A tryptophan, whose broad ring offers a binder a surface to lean on, stands out in the largely helical site studied here. The target is a restriction endonuclease type IV Mrr domain-containing protein, possibly just one domain of it, and the binder is a 67-residue minibinder. All structures and binding outcomes here are computed, not measured.

Target sequence: MLPEDKMPEAEVTLRLAISLIESDHVVGDIQAAIDGAQVKTGSTIHFPIVEFLNAHGWESTEQREQWQAKYSNKKYSASIIIHSSSGEGDLVADLKSGQRLRVESKKGPLKRSKSSQEYPLIREAIGQLITVEHAEESDVLAVAVPKSEKFDALAEQWRIRPLMKSTGLHIITVGRDNSISGLSDVGI

Starting binder: GSEDDDDEDDEEELAKILLAAFIEAFKKNPGKGKEKLKKRFAKEIEYLRKNFPDSEEFKELEKVLAS

Co-folded model of the target and the binder:
């Protein structure tokens, strides 16, 4: 079903949403913006959103034949609202701290490669993040990328280096076990 | 790419990432948006000026800030 050696962007966004809700870090529903081109182009299916969410216990609350829907899970009061309008971030959530989290997600390799794809992806995501619409100074701004040896190492250096830390920008890594790292500064 | 760049020169590589992001953001946000971003990241820009003044990325940032 999913590629073994890479994580598509929609998967990054949705695993982060699932992790935040299931670990009880949010108040209210999570908004997830997923570009239709990440789901399919022409006859090619890139990411089976509904099947993915159903496999994790999240089911559409709507009867329409569309992947854009509100998804719920009986174990949790928060829902995941999936839409395609990304100007305010690929994921938007209200944290229990009272801060709003805004995330730009990027796909990427799960194993180290010679092409060094990770740096251009982070660069693009940071650029998008600092221009996100309606962001407030108190918002938590983050990039989300797959958990991997190289992404985790980059995220660790970002977190500890004074220049990067002073920006207030975070790098989250998201694993296929729905683990997340990189938000310890905000209690996650 | 570089053989050991991501292990030994992490601060320089992260600074390049930040510089490229600033350049793009300032180009997209002329006028009041540019001034808001300059104020928000003034400390980081000054650090980059002090520590990476000769980098091609910083020189480009300076051009964008002056425009």
């Amino acid at each position: 079903m999913l590629p073994e050696d890479k994580m598509p962007e929609a998967e990054v966004t949705l695993r982060l949403a699932i992790s935040l809700i299931e670990s009880d870090h949010v108040v209210g529903d999570i908004q997830a913006a997923i570009d239709g081109a990440q789901v399919k182009t022409g006859s090619t299916i890139h990411f089976p959103i509904v099947e993915f969410l159903n496999a994790h216990g999240w089911e559409s609350t709507e009867q329409r034949e569309q992947w854009q829907a509100k998804y719920s899970n009986k174990k949790y009061s928060a829902s995941i609202i999936i839409h395609s309008s990304s100007g305010e971030g690929d994921l938007v959530a209200d944290l229990k701290s009272g801060q709003r989290l805004r995330v730009e997600s990027k796909k990427g390799p799960l194993k180290r490669s010679k092409s060094s794809q990770e740096y251009p992806l982070i660069r693009e995501a940071i650029g998008q993040l600092i221009t996100v619409e309606h962001a407030e100074e108190s918002d938590v701004l983050a990039v989300a990328v797959p958990k991997s040896e190289k992404f985790d190492a980059l995220a660790e250096q970002w977190r500890i280096r004074p220049l990067m830390k002073s920006t207030g920008l975070h790098i989250i890594t998201v694993g296929r076990d729905n683990s997340i790292s990189g938000l310890s500064d905000v209690g996650i | 790419g570089s053989e050991d760049d991501d292990d030994e020169d992490d601060e320089e590589e992260l600074a390049k990432i930040l510089l490229a992001a600033f350049i793009e953001a300032f180009k997209k946000n002329p006028g009041k948006g540019k001034e808001k971003l300059k104020k928000r990241f003034a400390k980081e820009i000054e650090y980059l000026r002090k520590n990476f003044p000769d980098s091609e990325e910083f020189k480009e940032l300076e051009k964008v800030l002056a425009s």

The binder's second helix starts out across the target's Tyr119, Arg123, Trp158 and Ile130, and its third rests on Leu163, Ser166 and Thr167. Each design is made from, and compared with, the best so far, called the parent.

## Design 1: positions 13 and 47

Probably, p.Glu13Asp with p.Tyr47Lys leaves the binder holding the target far less tightly. In the parent, Glu13 rests on the target's Tyr119 and Tyr47 on its Leu163. The variant cannot be placed reliably, so its contacts are unknown. A shorter reach or a charge beside leucine could be responsible.

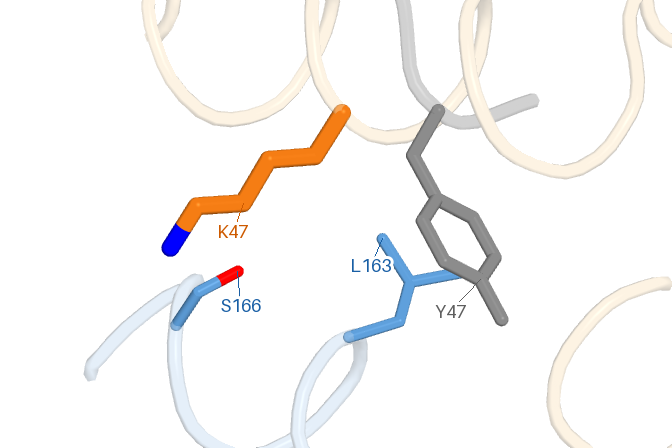
The p.Tyr47Lys change near Leu163 and Ser166, with the old side chain gray, the new one orange and target residues blue. In every panel, a dashed line is a polar contact in that particular model; some don't hold up in repeat predictions, and the text doesn't count them.

## Design 2: positions 13 and 14

Compared with the parent, p.Glu13Met with p.Leu14Glu produces much looser predicted binding. Met13 keeps the contact with the target's Tyr119. Glu14 forms a salt bridge with the target's Arg161 and still meets Met164, but loses the leucine's hold on Gln157 and Trp158. An ion pair may be poor compensation for nonpolar packing here.

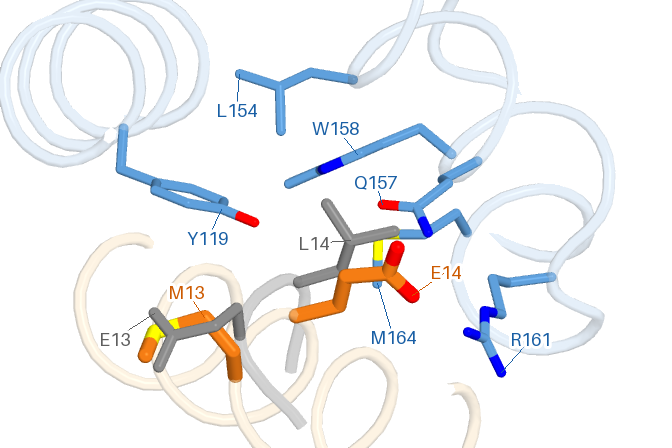
The p.Leu14Glu and p.Glu13Met changes with the target's Tyr119, Trp158, Arg161 and Met164.

## Design 3: positions 10 and 11

From what the model says, p.Asp10Gln with p.Glu11Gln likely diminishes binding greatly. Both acids only graze the target's Arg161, whereas both glutamines lie against it. The binder shifts, and its Leu14, Ala20 and Ala21 leave the target's Gln157, Arg123 and Ile126, respectively. Those losses, or removing two negative charges near an arginine, may explain the drop.

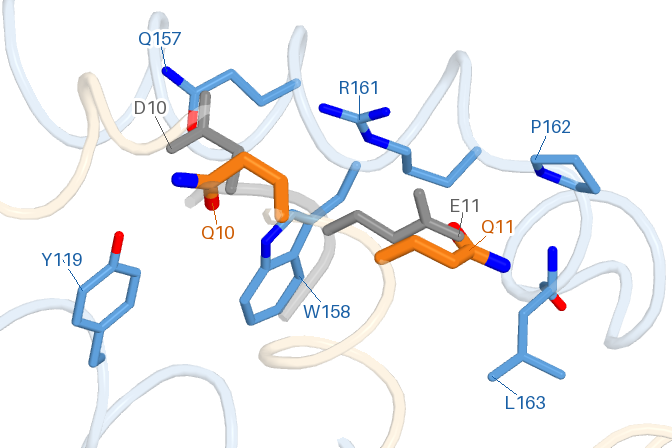
The p.Asp10Gln and p.Glu11Gln changes near the target's Trp158, Arg161 and Leu163.

## Design 4: positions 10 and 13

The variant carrying p.Asp10Pro and p.Glu13Val is predicted to bind less strongly than the parent. Pro10 packs against the target's Trp158 and hydrogen-bonds to it through the backbone, while position 13 moves from Tyr119 to Trp158. As the binder repositions, its Tyr47 gains the target's Pro162, but Leu14 loses Gln157 and Phe41 loses Thr167. Proline may also strain the second helix.

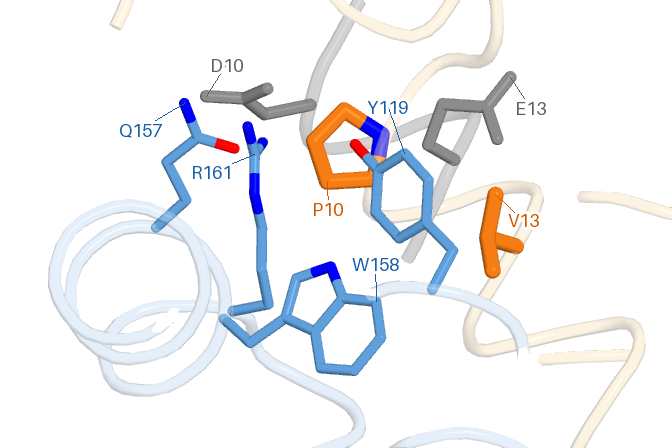
The p.Asp10Pro and p.Glu13Val changes with the target's Tyr119, Trp158 and Arg161.

## Design 5: positions 6 and 11

For binding to the target, p.Asp6Trp with p.Glu11Val is predicted to be detrimental. In the first helix, Trp6 keeps the aspartate's contact with the target's Tyr119 and adds Leu154. Val11 settles against the target's Arg161, which the glutamate only brushes. These gains do not explain the decline, though lost negative charge might.

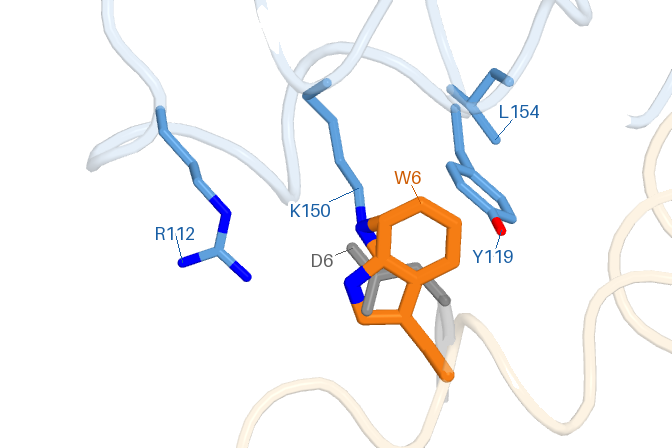
The p.Asp6Trp change with the target's Arg112, Tyr119, Lys150 and Leu154.

## Design 6: positions 7 and 22

Relative to the parent, p.Asp7Glu with p.Phe22Val seems, in the model, to strongly disfavor complex formation. The parent's Asp7, in a loop, hardly reaches the target's Arg112, while Phe22 lies on its Ile130. No trustworthy placement emerges for the variant. Shrinking the aromatic side chain is the likelier cause, although it is not tested alone.

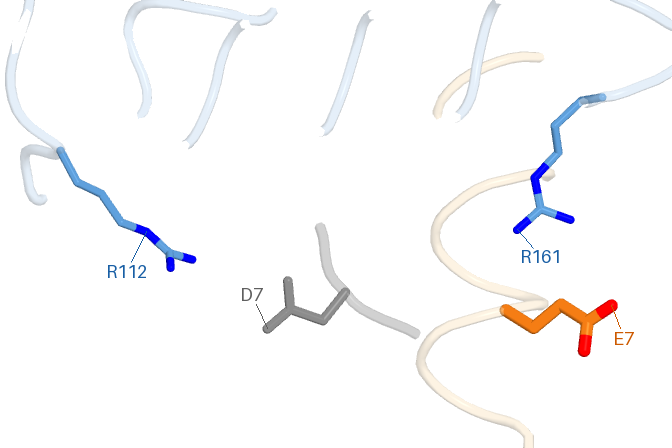
The p.Asp7Glu change, with the variant overlaid on the parent's pose, near the target's Arg112 and Arg161.

## Design 7: positions 17 and 44

Probably, p.Ile17Lys with p.Glu44Thr leaves the binder gripping the target more tightly. Lys17 gives up the isoleucine's contacts with the target's Tyr119 and Trp158, keeps Arg123 and forms a salt bridge with Glu124. Thr44 leaves the target's Leu163, retains hydrogen bonds to Ser166 and the Thr167 backbone, and adds one to the Ser166 backbone.

The binder shifts, bringing its Glu8 onto the target's Tyr119 and its Glu11 and Leu14 onto Leu163, while contacts from Leu14 to Gln157, Ala20 to Arg123 and Ala21 to Ile126 disappear. Either new polar interaction could contribute to the gain. Both changes are carried forward in the new parent.

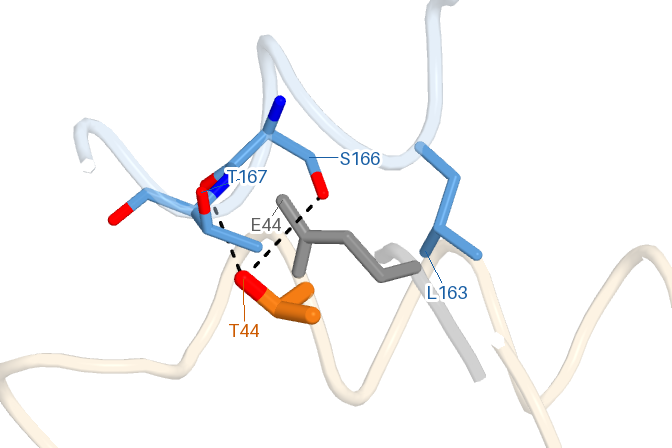
The p.Glu44Thr change with the target's Leu163, Ser166 and Thr167.

## Design 8: positions 2 and 7

Compared with the parent, p.Ser2Tyr with p.Asp7Pro produces roughly equivalent predicted binding. Position 2 makes no lasting contact either way, and Pro7 only skims the target's Tyr119. The binder's Asp6 gains a salt bridge with the target's Lys150, while Glu8 loses Tyr119 and Leu18 loses Ile130. These exchanges may cancel out, and neither change is kept.

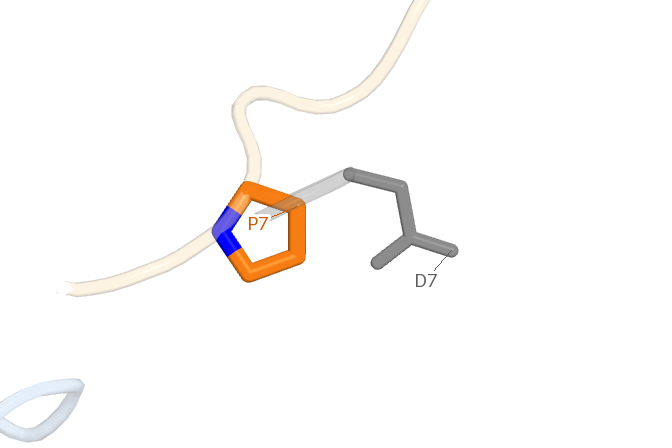
The p.Asp7Pro change, with no target residue close enough to draw.

## Design 9: positions 17 and 47

From what the model says, p.Lys17Val with p.Tyr47Leu likely has little effect on binding. Val17 stays on the target's Arg123 and trades the Glu124 salt bridge for Trp158. Leu47 keeps the target's Leu163 but loses Pro162. In a shifted pose, the binder's Asp10 pairs with Arg161 and Leu37 replaces Leu18 on Ile130, while Glu8 and Asp9 lose contacts. The lysine's salt bridge thus appears replaceable, but the parent stays.

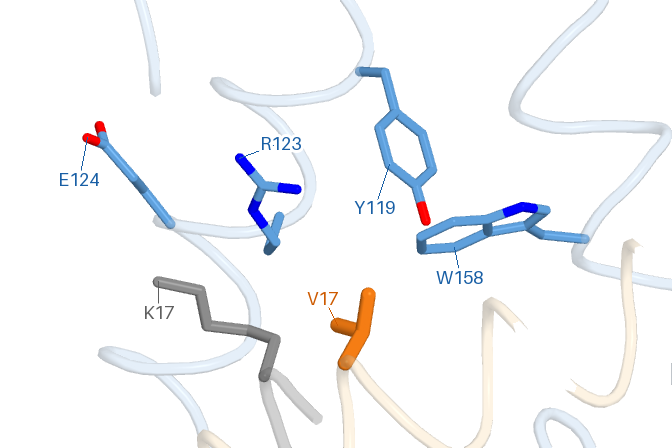
The p.Lys17Val change with the target's Tyr119, Arg123, Glu124 and Trp158.

## Design 10: positions 14 and 40

The variant carrying p.Leu14Tyr and p.Arg40Glu is predicted to bind far less strongly than the parent. Tyr14 keeps the target's Leu163 but swaps Ile126 for Trp158 and Arg161. Arg40 hydrogen-bonds to the backbone of the target's Glu136, Glu137 and Asp139 and rests on Leu141, whereas Glu40 merely grazes Leu141. Glutamate cannot donate those bonds and is probably repelled by this acidic loop. The binder's Lys36 also loses its salt bridge with Glu136, and Lys17 comes close to the like-charged Arg123.

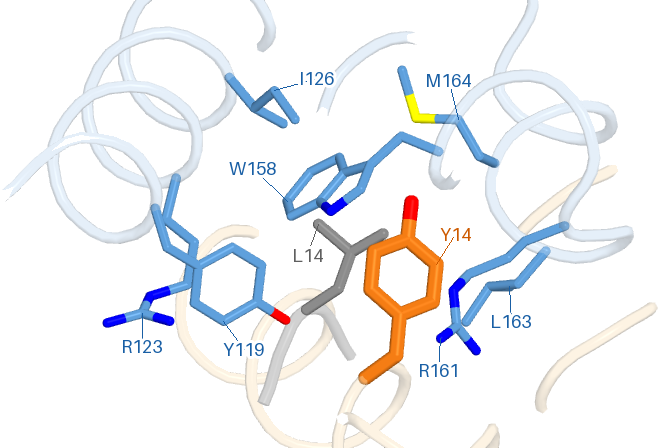
The p.Leu14Tyr change with the target's Ile126, Trp158, Arg161 and Leu163.

## Design 11: positions 39 and 47

For binding to the target, p.Lys39Val with p.Tyr47Met is expected to be detrimental. Position 39 stays at the fringe of the target's Glu137, and Met47 preserves the contacts with Pro162 and Leu163. Local contacts explain little, although the binder's Glu8 leaves Tyr119 and Leu18 leaves Ile130. Removing a positive charge near the acidic loop may matter.

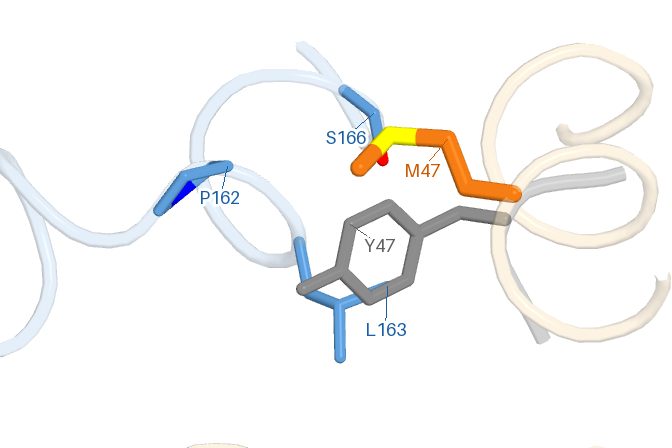
The p.Tyr47Met change with the target's Pro162, Leu163 and Ser166.

## Design 12: positions 10 and 41

Relative to the parent, p.Asp10Gln with p.Phe41Tyr seems, in the model, to favor complex formation. Gln10 reaches the target's Tyr119, where the shorter aspartate has no stable partner. Tyr41 keeps an aromatic ring on the target's Ile130. The binder's Lys17 gains Gly127, while Glu8 leaves Tyr119 and Asp9 loses a backbone hydrogen bond with Arg161.

The same glutamine accompanies a large predicted loss in design 3, so its value may depend on its neighbors and the pose. Neither change can be credited alone, and both pass into the new parent.

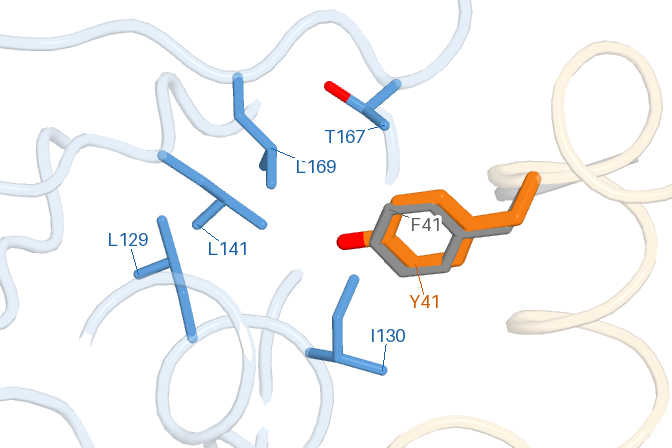
The p.Phe41Tyr change with the target's Leu129, Ile130, Leu141, Thr167 and Leu169.

## Design 13: positions 2 and 14

Probably, p.Ser2Tyr with p.Leu14Ile leaves the binder attached less tightly. Tyr2 goes from no regular contact to just brushing the target's Arg112. Leu14 fits among the target's Ile126, Trp158, Leu163 and Met164, but Ile14 keeps only Trp158 and Leu163. The binder's Lys17 also loses Gly127. Since Tyr2 is tolerated in design 8, suspicion falls on isoleucine, which branches closer to the backbone.

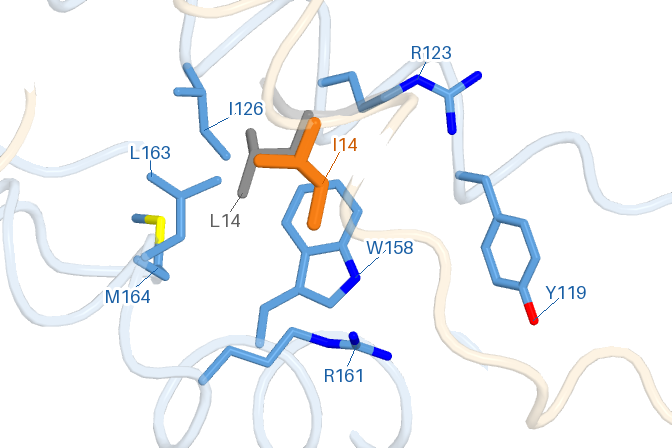
The p.Leu14Ile change with the target's Ile126, Trp158, Leu163 and Met164.

## Design 14: positions 17 and 37

Compared with the parent, p.Lys17His with p.Leu37Trp produces looser predicted binding. His17 keeps the target's Arg123 but exchanges Gly127 and the Glu124 salt bridge for Tyr119 and Trp158. Trp37 covers the target's Ile130 and Thr131, where leucine barely reaches Ile130. The binder moves, its Asp7 and Leu14 gaining Arg161 while Gln10 loses Tyr119, Glu13 loses Arg123 and Leu14 loses Ile126. Given design 9, this displacement may matter more than the missing salt bridge.

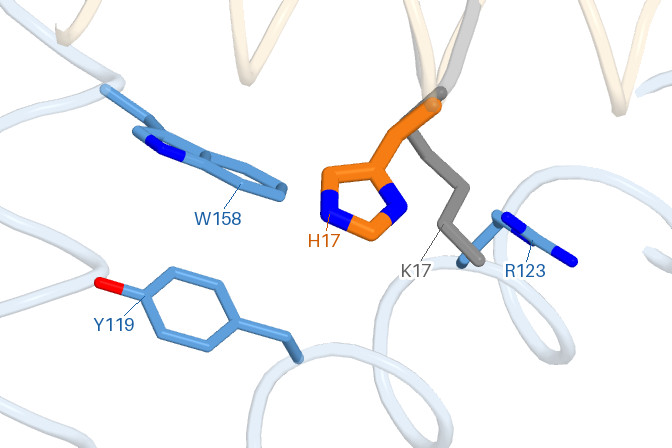
The p.Lys17His change, with the parent overlaid on the new pose, near the target's Tyr119, Arg123 and Trp158.

## Design 15: positions 14 and 25

From what the model says, p.Leu14Ile with p.Ala25Glu likely diminishes binding. Ile14 retains the target's Trp158, Leu163 and Met164 but again misses Ile126. Glu25 adds the target's Ile130 to the alanine's contact with Thr131, which the binder's Glu24 loses. A charge against nonpolar Ile130 may add to the cost.

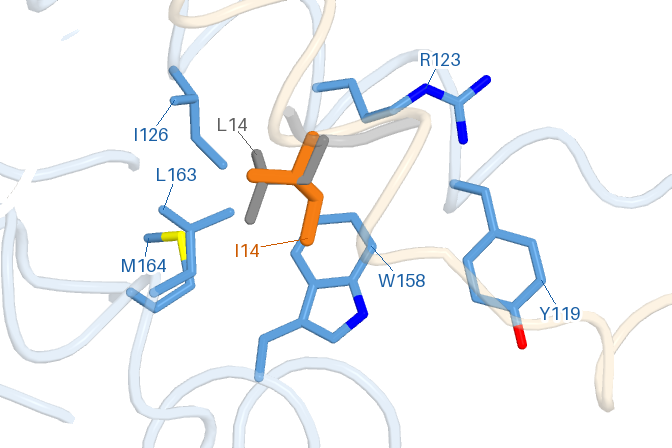
The p.Leu14Ile change with the target's Arg123, Ile126, Trp158, Leu163 and Met164.

## Design 16: positions 10 and 14

The variant carrying p.Gln10Leu and p.Leu14Ile is predicted to bind less strongly than the parent. Leu10 leaves the target's Tyr119 for Gln157, Trp158 and Arg161, and Ile14 once more loses Ile126. The binder's Asp7 gains a salt bridge with Arg161, while Lys17 loses Gly127. Isoleucine is never tested alone, but its repeated failure to reach Ile126 suggests a poorer fit.

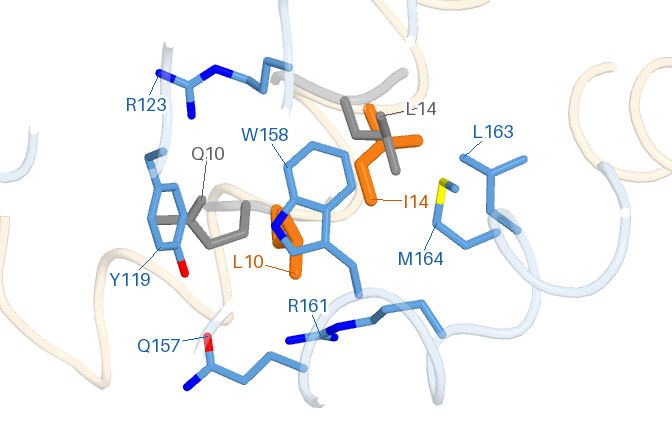
The p.Leu14Ile and p.Gln10Leu changes with the target's Tyr119, Gln157, Trp158 and Arg161.

## What the target wants

The best overall is design 12, combining p.Asp10Gln, p.Ile17Lys, p.Phe41Tyr and p.Glu44Thr. Its interface is modelled with confidence, and its predicted binding is far better than the starting binder's.

Final binder: GSEDDDDEDQEEELAKKLLAAFIEAFKKNPGKGKEKLKKRYAKTIEYLRKNFPDSEEFKELEKVLAS

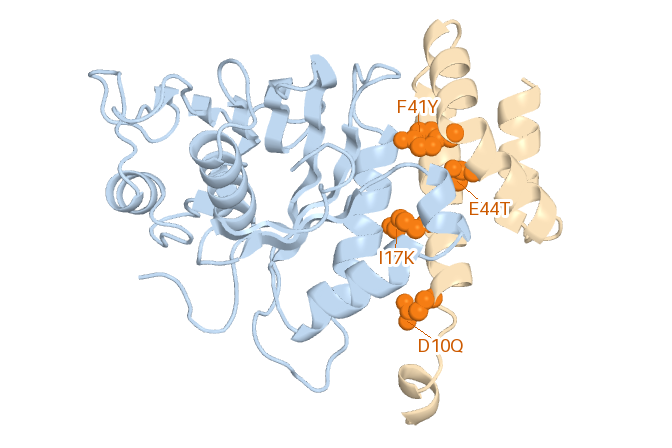
The whole final complex, with the target pale blue, the binder pale orange and side chains that differ from the start as orange spheres.

The predictions favor a nonpolar center, though all the evidence comes from paired changes. Binder position 14 is best served by leucine, reaching the target's Ile126, Trp158, Leu163 and Met164. The binder's Leu18, Ala21, Phe22 and Tyr41 cover Ile130, while Tyr47 and Leu48 cover Leu163. Leucine also appears acceptable at position 47.

Around that center, they favor Gln10 against the target's Tyr119, a small hydrogen-bonding Thr44 at Ser166 and Thr167, and Lys17 beside Glu124, although valine can serve there. The target's acidic loop suits positive side chains, with the binder's Lys36 and Lys39 forming salt bridges and Arg40 bonding to the backbone.

The predictions argue against replacing Leu14, shrinking Phe22, putting lysine at position 47 or removing positive charge opposite that loop. They also give little reason to chase contacts with the target's Arg161, since no design that gains them improves on its parent.